An arginine on one helix of the target, an HTH LysR-type domain-containing protein from Burkholderiales, meets two acidic side chains of the starting antibody Fv. Beyond it, the site is rich in aromatic rings. All structures and binding effects here are computed estimates that experiments would have to confirm.

The target sequence is MSPGFSYRHLYYFWVVAKEGGMARAAERLGMAVQTVSTQVRELERSLGYALLKPAGRGVVLTDAGLAAMRQAEQIFQRACQKFCV

The starting antibody is VH: QVQLQESGPGLVKPSETLSLTCTVSGGSSSNLLVSWVRQPPGKGLEWIGYISDSGNTNYNPSLKSRLTISVDMSKSQFSLTLSSATAADTAVYYCARIDQIRLGGTMEYWGQGTLVTVSS VL: DIVMTQSPLSLPVTPGEPASISCRSSQSLQFSEGLYLLAWYLQKPGQSPQLLIYLADLRASGVPDRFSGSGSGTDFTLKISRVEAEDVGVYYCMQALQPPYTFGQGTRLEIK

Folding the sequences together gives this model.
């Protein structure tokens, strides 16, 4: 069965979480901040949970966000280890 | 800001060992992967291999029997040796950093390259 | 080994006009659904390669938006909407999916 979310949306969320914010992720990705934010919101809509919440001028992970990040690391870090190491 | 710089002798005699060093500065310290790529003059690019900061290697099968890549993290230095050099090994040699965020083997940061000529 | 085939190998263009470069892989570059590990590099005269596009369609930091990548599976395209003089050089596609990482033959873009 399909996972009910886009792997591309999860990738953008993963980068946001690794970089610690939308602006740093957007710079790293070569994308506008609005575009990154939209992609993460689409992931949240698909999953039915907020994954990020405001923290000062940046964001932090919700409990659902921490679970999604663990799943994202299994997907994306495993592939890096499989093909890079 | 990530920077890579290759160094080594520009001339190597046939049958001797080609040796190069790459010094990496700046950037993230986690999951550091350094790749070597070569380009014969006027020709295309050939991936040689990579090594992680923990010493794990992956070599192009075409070169594996003659190839050693190593790392000294205390100096942020990555080394390449290619034994039994021939004229076919004449190329510009690049080191490059594989970027984990780009996924797979995508190399985002490259050194300026150094020409190694194998000639008697 | 995944074989990467580029066309054309030589691409003379008039400044201001579009350019398109094709890259085909001998097997799928799919990492996961919707994500393809195909990169495009530009090597300007006398310089090291620089990353233009990763994941088939994402621009690397600082790359002008006149560059765009597309494709899936085994067929990929790099487009330049309006070629500028600074775009001269050799363009390489590279599969980043599995070792040995392999490059296309290169496409030499020149101003005519």
């Amino acid at each position: 069965m399909s996972p009910g979310f886009s792997y591309r949306h999860l990738y953008y969320f993963w980068v946001v979480a690794k970089e610690g914010g939308m602006a740093r992720a957007a710079e790293r990705l070569g994308m506008a901040v609005q575009t990154v934010s939209t992609q993460v919101r689409e992931l949240e809509r698909s999953l039915g949970y907020a994954l990020l919440k405001p923290a000062g001028r940046g964001v932090v992970l919700t409990d659902a966000g921490l679970a999604a990040m663990r799943q994202a690391e299994q997907i994306f870090q495993r592939a890096c280890q499989k093909f890079c190491v | 800001q990530v920077q890579l710089q290759e160094s080594g002798p520009g001339l190597v005699k046939p049958s001797e060992t080609l040796s190069l060093t790459c010094t990496v500065s700046g950037g993230s310290s986690s999951n550091l992967l350094v790749s070597w790529v070569r380009q014969p003059p006027g020709k295309g690019l050939e991936w040689i291999g990579y090594i992680s900061d923990s010493g794990n290697t992956n070599y192009n099968p075409s070169l594996k029997s003659r190839l050693t890549i190593s790392v000294d993290m205390s100096k942020s230095q990555f080394s390449l040796t290619l034994s039994s050099a021939t004229a076919a090994d004449t190329a510009v040699y690049y080191c490059a950093r594989i970027d984990q965020i780009r996924l797979g083997g995508t190399m985002e940061y490259w050194g300026q390259g150094t020409l190694v000529t194998v000639s008697s | 080994d995944i074989v990467m085939t580029q066309s054309p190998l030589s691409l003379p263009v008039t400044p201001g006009e579009p350019a398109s470069i094709s890259c085909r892989s001998s097997q799928s570059l799919q990492f996961s659904e919707g994500l393809y590990l195909l990169a495009w590099y530009l090597q300007k005269p006398g310089q090291s390669p620089q990353l233009l596009i990763y994941l088939a369609d994402l621009r690397a930091s600082g790359v002008p938006d006149r560059f765009s990548g597309s494709g899936s599976g085994t067929d990929f395209t790099l487009k330049i909407s309006r070629v500028e003089a600074e775009d001269v050089g050799v363009y390489y596609c590279m599969q980043a999916l599995q070792p040995p990482y392999t490059f296309g033959q290169g496409t030499r873009l020149e101003i005519k």

Numbering runs sequentially along each chain, without an antibody numbering scheme, making that arginine target Arg28. The starting antibody is the current lead until a candidate replaces it.

Heavy-chain Asp99 forms a salt bridge with target Arg28, and light-chain Ser61 hydrogen-bonds to the backbone of target Glu27. Does heavy-chain D99S + light-chain S61K reduce affinity?

No, predicted affinity stays about the same, and neither mutation is kept. The serine gives up its position's salt bridge while the lysine makes one with target Glu27, so loss and gain may cancel.

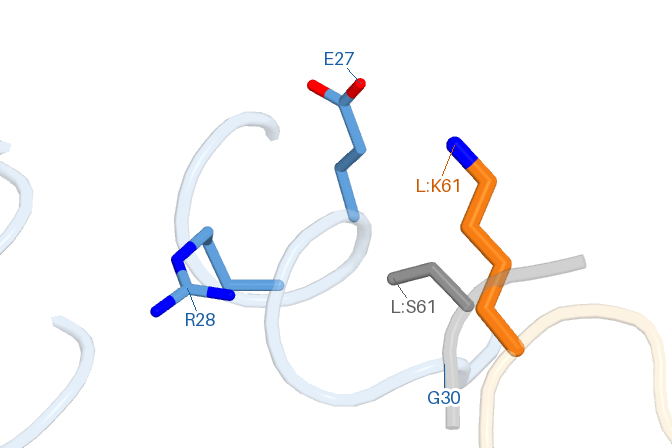
Light-chain S61K is shown near target Glu27 and Arg28, with the old side chain gray, the new one orange and target residues blue. Here and below, any dashes link polar atoms that lie close in one sampled model; the description keeps to bonds found in a majority of the models.

Heavy-chain Leu33 rests on target Cys84, while light-chain Tyr54 lies against target Leu29 and hydrogen-bonds to its backbone. Would heavy-chain L33Y + light-chain Y54F bind more weakly than the current lead, or more strongly?

More strongly, by prediction, and it becomes the current lead. The phenylalanine keeps the Leu29 packing without the hydrogen bond, the new tyrosine only grazes Cys84, and light-chain Phe31 gains target Ile75. The lost hydroxyl seems dispensable, but these contacts do not clearly explain the improvement.

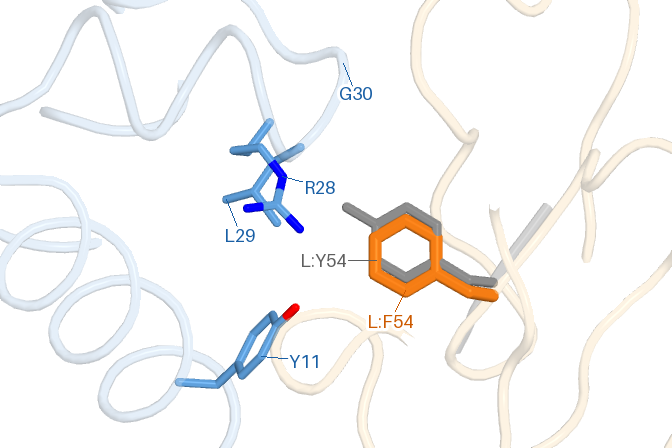
Light-chain Y54F is shown with target Tyr11, Arg28 and Leu29.

Heavy-chain Ile101 touches target Trp14, Val15, Lys18 and Arg28, and its backbone hydrogen-bonds to Tyr11. Heavy-chain Leu103 sits among target Tyr11, Trp14 and Phe76, heavy-chain Gly105 has no lasting partner, and light-chain Ser32 meets target Tyr7. Does heavy-chain I101H + L103H + G105E with light-chain S32F damage binding?

It does: predicted binding suffers greatly, and no reliable complex emerges. Polar histidines may be poor substitutes for aliphatic side chains against this aromatic patch.

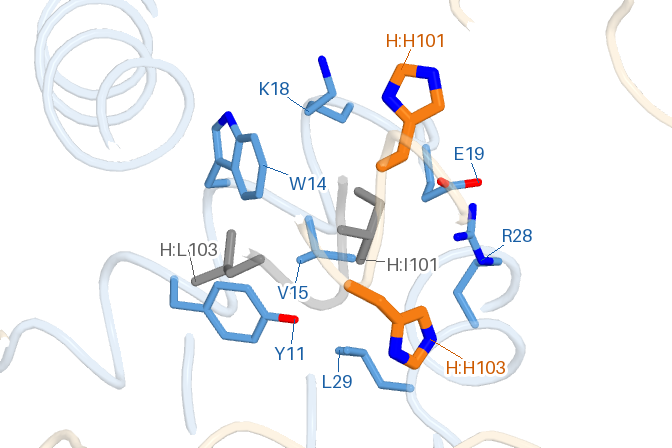
Heavy-chain I101H + L103H is overlaid on the earlier pose near target Tyr11, Trp14 and Val15.

Heavy-chain Tyr50 touches and hydrogen-bonds to target Cys84, and heavy-chain Ile101 lies along target Trp14 and Val15. Light-chain Leu35 contacts target Tyr7, Arg8 and Phe76, and light-chain Leu58 meets target Tyr12. Is heavy-chain Y50A + I101G with light-chain L35F + L58P an improvement?

No, it is predicted to be a large step backward, with no dependable placement. Alanine and glycine remove packing surface, and proline may distort its loop.

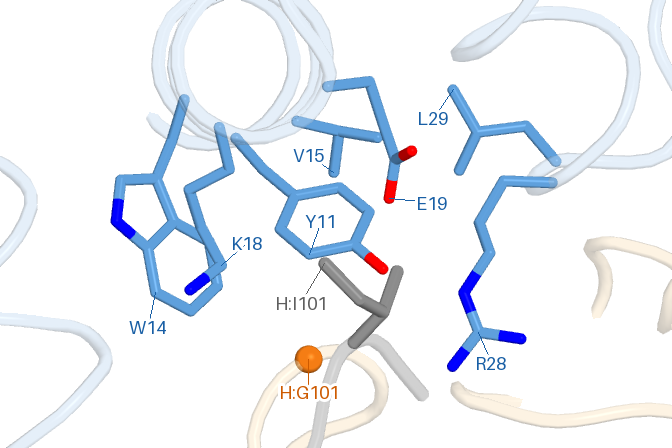
Heavy-chain I101G is shown with target Trp14, Val15, Lys18 and Arg28.

Heavy-chain Tyr33 grazes target Cys84, and heavy-chain Leu103 occupies the aromatic patch. Light-chain Gly34 hydrogen-bonds through its backbone to target Arg8, and light-chain Phe54 covers target Leu29. Does heavy-chain Y33R + L103T with light-chain G34T + F54T reduce affinity?

Yes, computed affinity falls sharply, and the binding geometry is uncertain. Small, polar threonines may cover the hydrophobic surfaces less well than leucine and phenylalanine do.

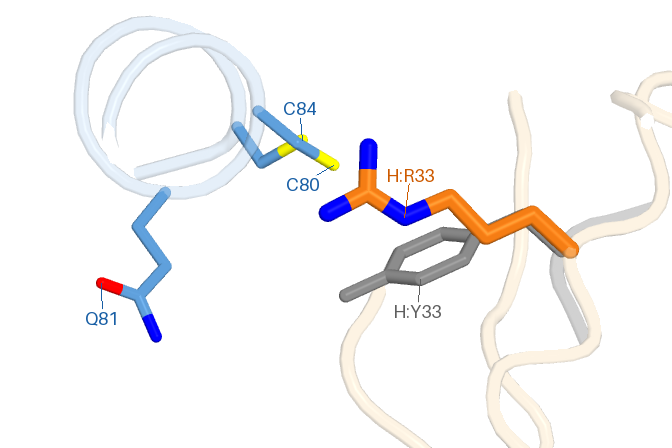
Heavy-chain Y33R is overlaid on the earlier pose near target Cys80, Gln81 and Cys84.

Light-chain Leu35 still nestles against target Tyr7, Arg8 and Phe76, and light-chain Leu58 against target Tyr12. Would light-chain L35Y + L58I bind more weakly or more strongly?

Much more weakly, the prediction says. The tyrosine hydrogen-bonds to the target Tyr7 backbone, and the isoleucine moves to target Arg8 and Tyr11. However, light-chain Ser32 and Gly34 lose their contacts, suggesting that the larger ring displaces its own loop.

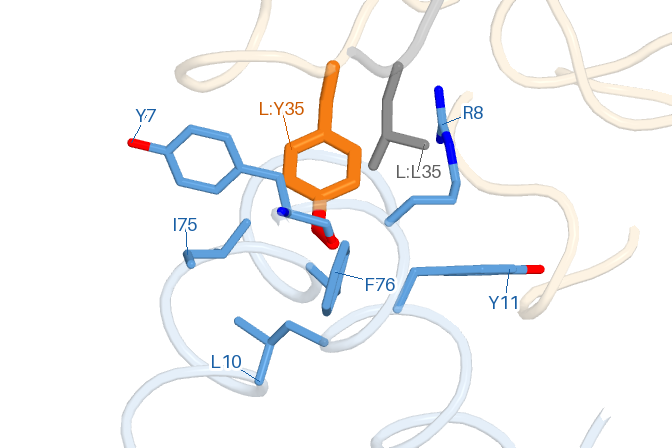
Light-chain L35Y is shown with target Tyr7, Arg8, Ile75 and Phe76.

Heavy-chain Asn31 brushes target Gln77, while light-chain Ser32, Phe54 and Gln98 meet target Tyr7, Leu29 and Phe83, respectively. Does heavy-chain N31Q with light-chain S32F + F54W + Q98Y harm binding?

It does: modelled binding suffers. The new phenylalanine also reaches target Ile75 and the tryptophan target Tyr11, but light-chain Phe31 loses Ile75. Neighbouring rings may be competing for one surface.

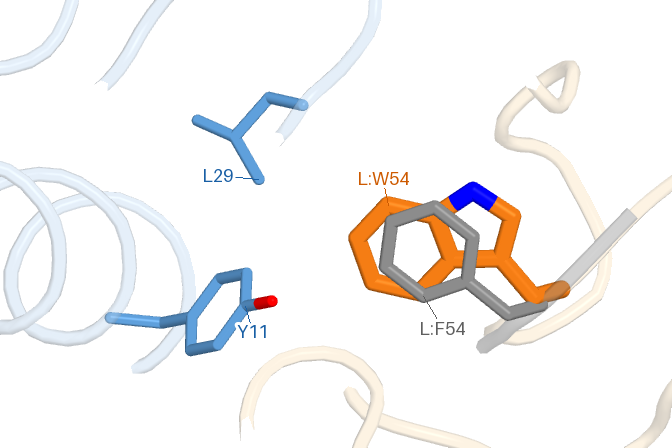
Light-chain F54W is shown with target Tyr11 and Leu29.

Light-chain Phe31 lies across target Ile75, Phe76 and Ala79, and light-chain Ser32 touches target Tyr7. Is light-chain F31Y + S32L an improvement?

Yes, a predicted improvement, and both mutations carry forward. The tyrosine trades packing for a hydrogen bond to the Ile75 backbone, the leucine stays on Tyr7, and light-chain Leu97 leaves target Phe83. The new bond, a more hydrophobic partner for Tyr7, or both could be responsible.

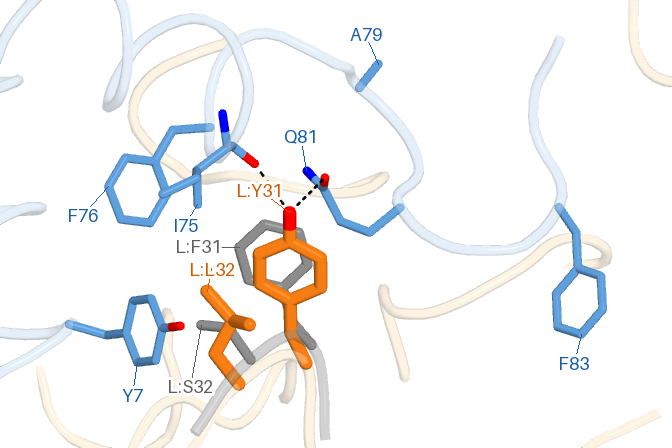
Light-chain F31Y + S32L is shown with target Tyr7, Ile75, Phe76 and Ala79.

Light-chain Leu32 and Leu55 lean on target Tyr7 and Tyr11, respectively. Does light-chain L32K + L55D lower affinity?

Yes, predicted affinity drops steeply. The lysine retains Tyr7, but the aspartate leaves Tyr11, hydrogen bonds form with target Arg8 and Tyr12, and the antibody shifts. Charged groups probably replace leucine poorly against these rings.

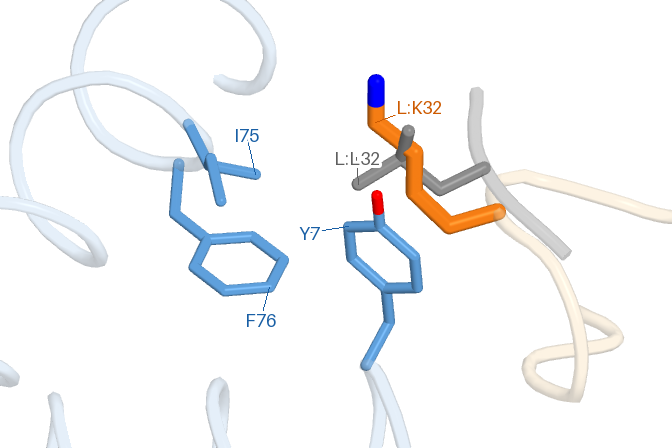
Light-chain L32K is shown with target Tyr7, Ile75 and Phe76.

Light-chain Tyr31 bonds to the target Ile75 backbone, and light-chain Leu32 meets target Tyr7. Light-chain Ser61 skims target Glu27 and Arg28, as light-chain Leu97 does target Lys82. Would light-chain Y31W + L32F + S61N + L97F bind more weakly or more strongly?

More weakly, as computed. All four new side chains find packing, including the tryptophan on target Phe76, Ala79 and Phe83. The Ile75 hydrogen bond disappears, however, and extra bulk may not repay that loss.

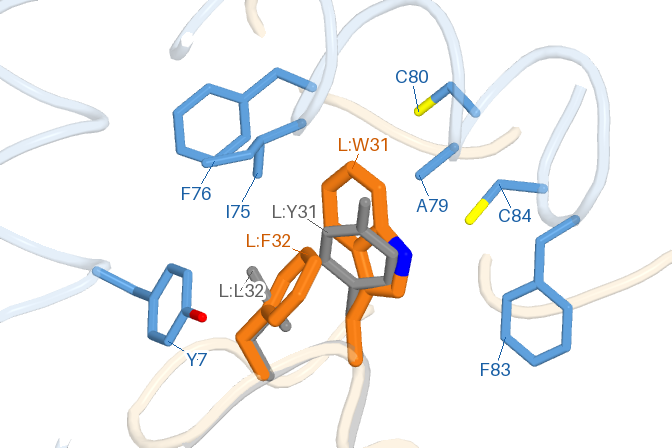
Light-chain Y31W + L32F is shown with target Tyr7, Ile75, Phe76 and Phe83.

Heavy-chain Gln100 hardly reaches target Trp14 and Gln77, and light-chain Tyr101 just brushes target Cys80 and Cys84. Does heavy-chain Q100P + light-chain Y101V damage binding?

It does not: predicted binding is stable, and the current lead stays. The valine settles against target Phe83, while the proline remains peripheral. Probably neither original side chain contributes much that could be lost.

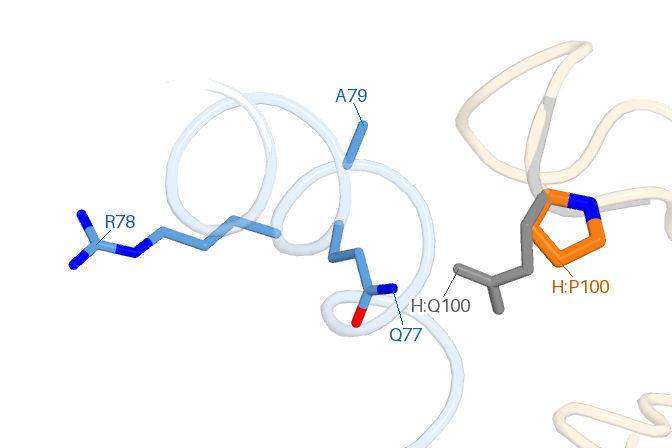
Heavy-chain Q100P is shown with target Gln77, Arg78 and Ala79.

Heavy-chain Glu108 forms a salt bridge with target Arg28, and light-chain Glu33 grazes target Tyr7. Is heavy-chain E108R + light-chain E33G an improvement?

No, the prediction is a major step backward, without a trustworthy bound arrangement. The charge reversal plausibly repels Arg28, though the glycine may also loosen its loop.

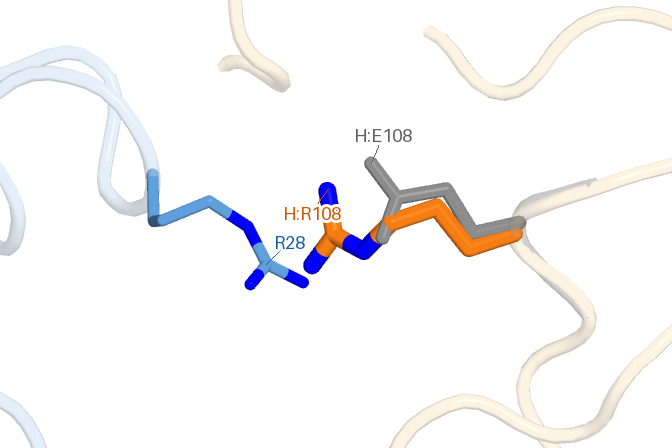
Heavy-chain E108R is overlaid on the earlier pose beside target Arg28.

Heavy-chain Ile101 now touches target Val15 and Glu19 while its backbone bonds to Tyr11, and light-chain Tyr31 bonds to target Ile75. Does heavy-chain I101Y + light-chain Y31F reduce affinity?

Yes, expected affinity is far lower. The new tyrosine keeps the backbone bond but lies against target Lys18 and Arg28. The phenylalanine contacts target Phe76, Ala79 and Phe83 but cannot bond to Ile75. Heavy-chain crowding and the missing hydroxyl may both contribute.

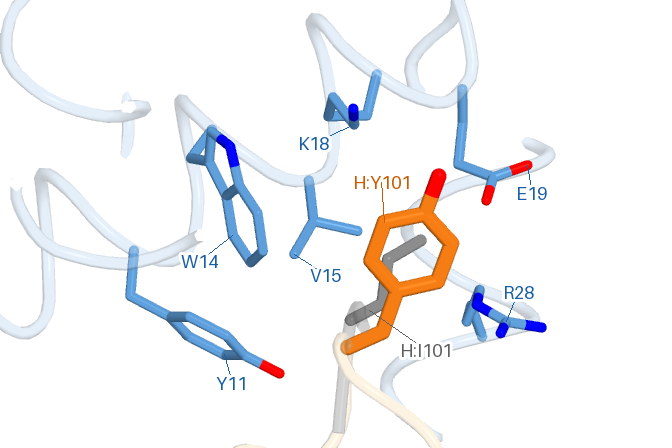
Heavy-chain I101Y is shown with target Tyr11, Lys18 and Arg28.

Heavy-chain Asn31 scarcely meets target Gln77, whereas heavy-chain Leu103 engages target Tyr11, Trp14 and Phe76. Would heavy-chain N31Q + L103I bind more weakly or more strongly?

Probably neither: the predictions are roughly equal, so the current lead stays. The glutamine hydrogen-bonds to Gln77, and the isoleucine keeps Trp14 and Phe76 but loses Tyr11. A similar aliphatic side chain seems acceptable here.

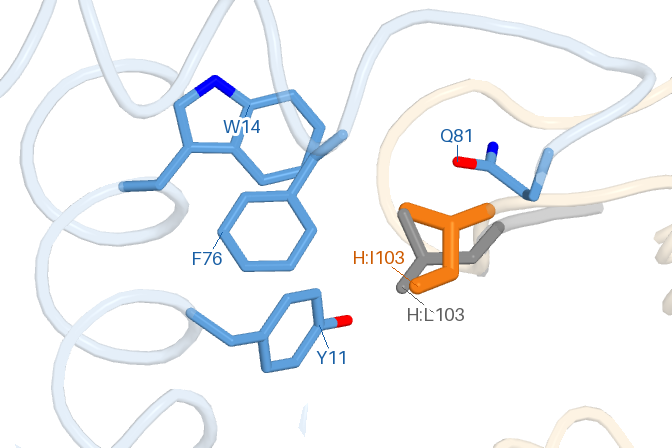
Heavy-chain L103I is shown with target Tyr11, Trp14 and Phe76.

Light-chain Glu33 skims target Tyr7, and light-chain Leu35 fits against target Tyr7, Arg8 and Phe76. Does light-chain E33V + L35R harm binding?

It does: computed binding suffers badly, and the antibody cannot be placed with confidence. A positive charge in a hydrophobic niche beside target Arg8 is a likely cause.

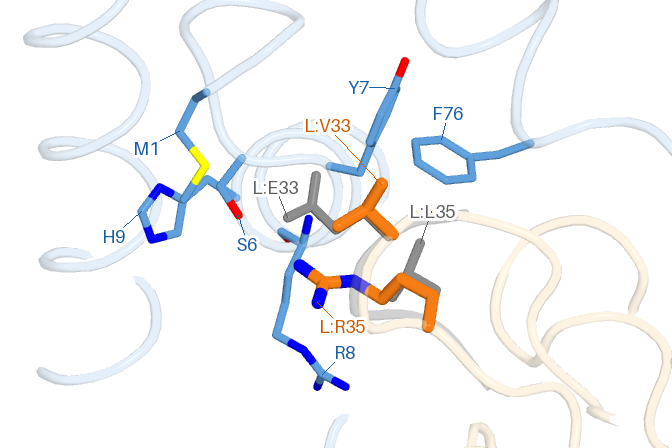
Light-chain E33V + L35R is overlaid on the earlier pose near target Tyr7, Arg8 and Phe76.

Heavy-chain Tyr50 touches target Cys84, and heavy-chain Ile101 contacts target Tyr11, Val15 and Glu19. Light-chain Glu33 grazes target Tyr7, and light-chain Tyr101 grazes target Cys80 and Cys84. Is heavy-chain Y50I + I101E with light-chain E33D + Y101V an improvement?

Yes, it is predicted to bind better and becomes the current lead. The new glutamate keeps the backbone bond to Tyr11 and adds a salt bridge with target Arg28, perhaps outweighing repulsion from Glu19. The isoleucine and valine both meet target Phe83, whose backbone gains a hydrogen bond from heavy-chain Asn58, while the aspartate stays peripheral. Charge pairing and packing may share the credit.

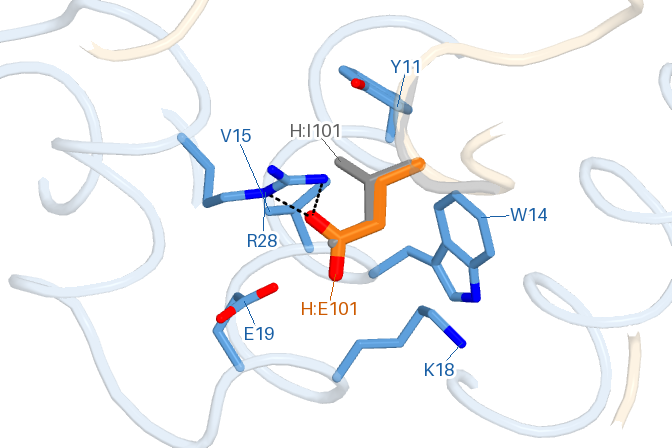
Heavy-chain I101E is shown with target Tyr11, Lys18, Glu19 and Arg28.

Heavy-chain Tyr33 now covers target Cys80 and Cys84, and heavy-chain Arg102 hydrogen-bonds to the target Arg28 backbone. Light-chain Gly34 bonds to target Arg8, and light-chain Val101 touches target Phe83. Does heavy-chain Y33N + R102D with light-chain G34S + V101L reduce affinity?

Yes, predicted affinity falls greatly. Both light-chain positions keep their contacts, but the aspartate loses Arg28, the asparagine only brushes Cys80, and heavy-chain Ile50 leaves target Phe83 and Cys84. Those losses probably outweigh any relief of repulsion between the arginines.

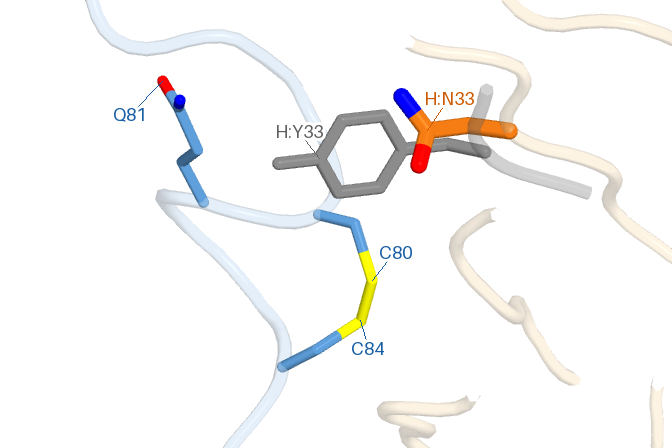
Heavy-chain Y33N is shown with target Cys80, Gln81 and Cys84.

Heavy-chain Asn31 lightly touches target Gln77, and light-chain Gly34 hydrogen-bonds through its backbone to target Arg8. Would heavy-chain N31W + light-chain G34E bind more weakly or more strongly?

Probably neither: modelled binding is about equal, and neither mutation is kept. The tryptophan reaches target Cys80 without evident benefit. The Arg8 bond survives, presumably because it needs only the backbone.

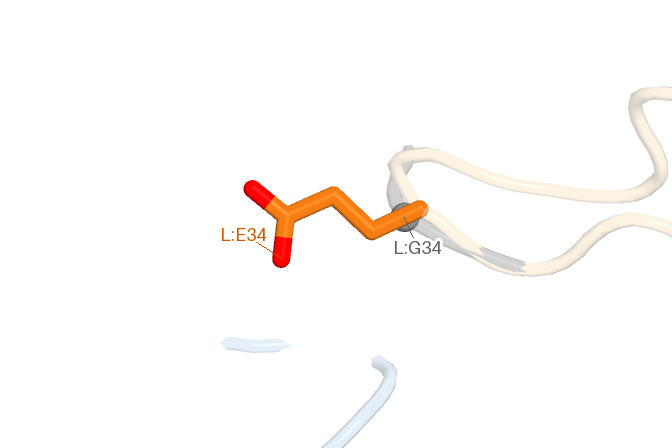
Light-chain G34E is shown with no target residue near enough to draw.

The best design overall combines heavy-chain L33Y + Y50I + I101E with light-chain F31Y + S32L + E33D + Y54F + Y101V. It is predicted to bind far better than the starting antibody, with a confidently modelled interface.

Its sequence is VH: QVQLQESGPGLVKPSETLSLTCTVSGGSSSNLYVSWVRQPPGKGLEWIGIISDSGNTNYNPSLKSRLTISVDMSKSQFSLTLSSATAADTAVYYCARIDQERLGGTMEYWGQGTLVTVSS VL: DIVMTQSPLSLPVTPGEPASISCRSSQSLQYLDGLYLLAWYLQKPGQSPQLLIFLADLRASGVPDRFSGSGSGTDFTLKISRVEAEDVGVYYCMQALQPPVTFGQGTRLEIK

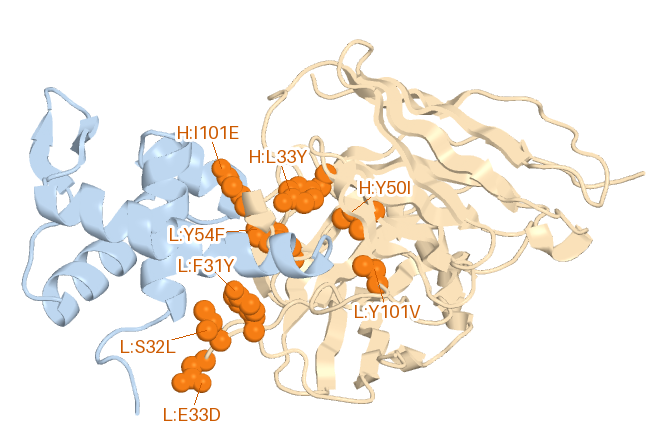
The whole final complex shows the target in pale blue, the antibody in pale orange and the changed side chains as orange spheres.

Because every candidate combines mutations, preferences at single positions are inferences. Around target Arg28, the predictions favor acidic heavy-chain Asp99, Glu101 and Glu108, with heavy-chain Arg102 bonding to the target backbone. Against target Tyr7, Tyr11, Trp14 and Phe76, they favor medium aliphatic side chains: leucine at light-chain 32, 35 and 55, and leucine or isoleucine at heavy-chain 103. They also favor light-chain Tyr31 bonding to the target Ile75 backbone, light-chain Phe54 on target Leu29, and hydrophobic cover for target Phe83 and Cys84 from heavy-chain Tyr33 and Ile50 and light-chain Val101.

The predictions disfavor a positive charge at heavy-chain 108, charged or polar replacements for those leucines, and aromatic rings at light-chain 32 or 35. They likewise disfavor histidine, glycine or tyrosine at heavy-chain 101, and giving up the light-chain Tyr31 hydroxyl for more packing.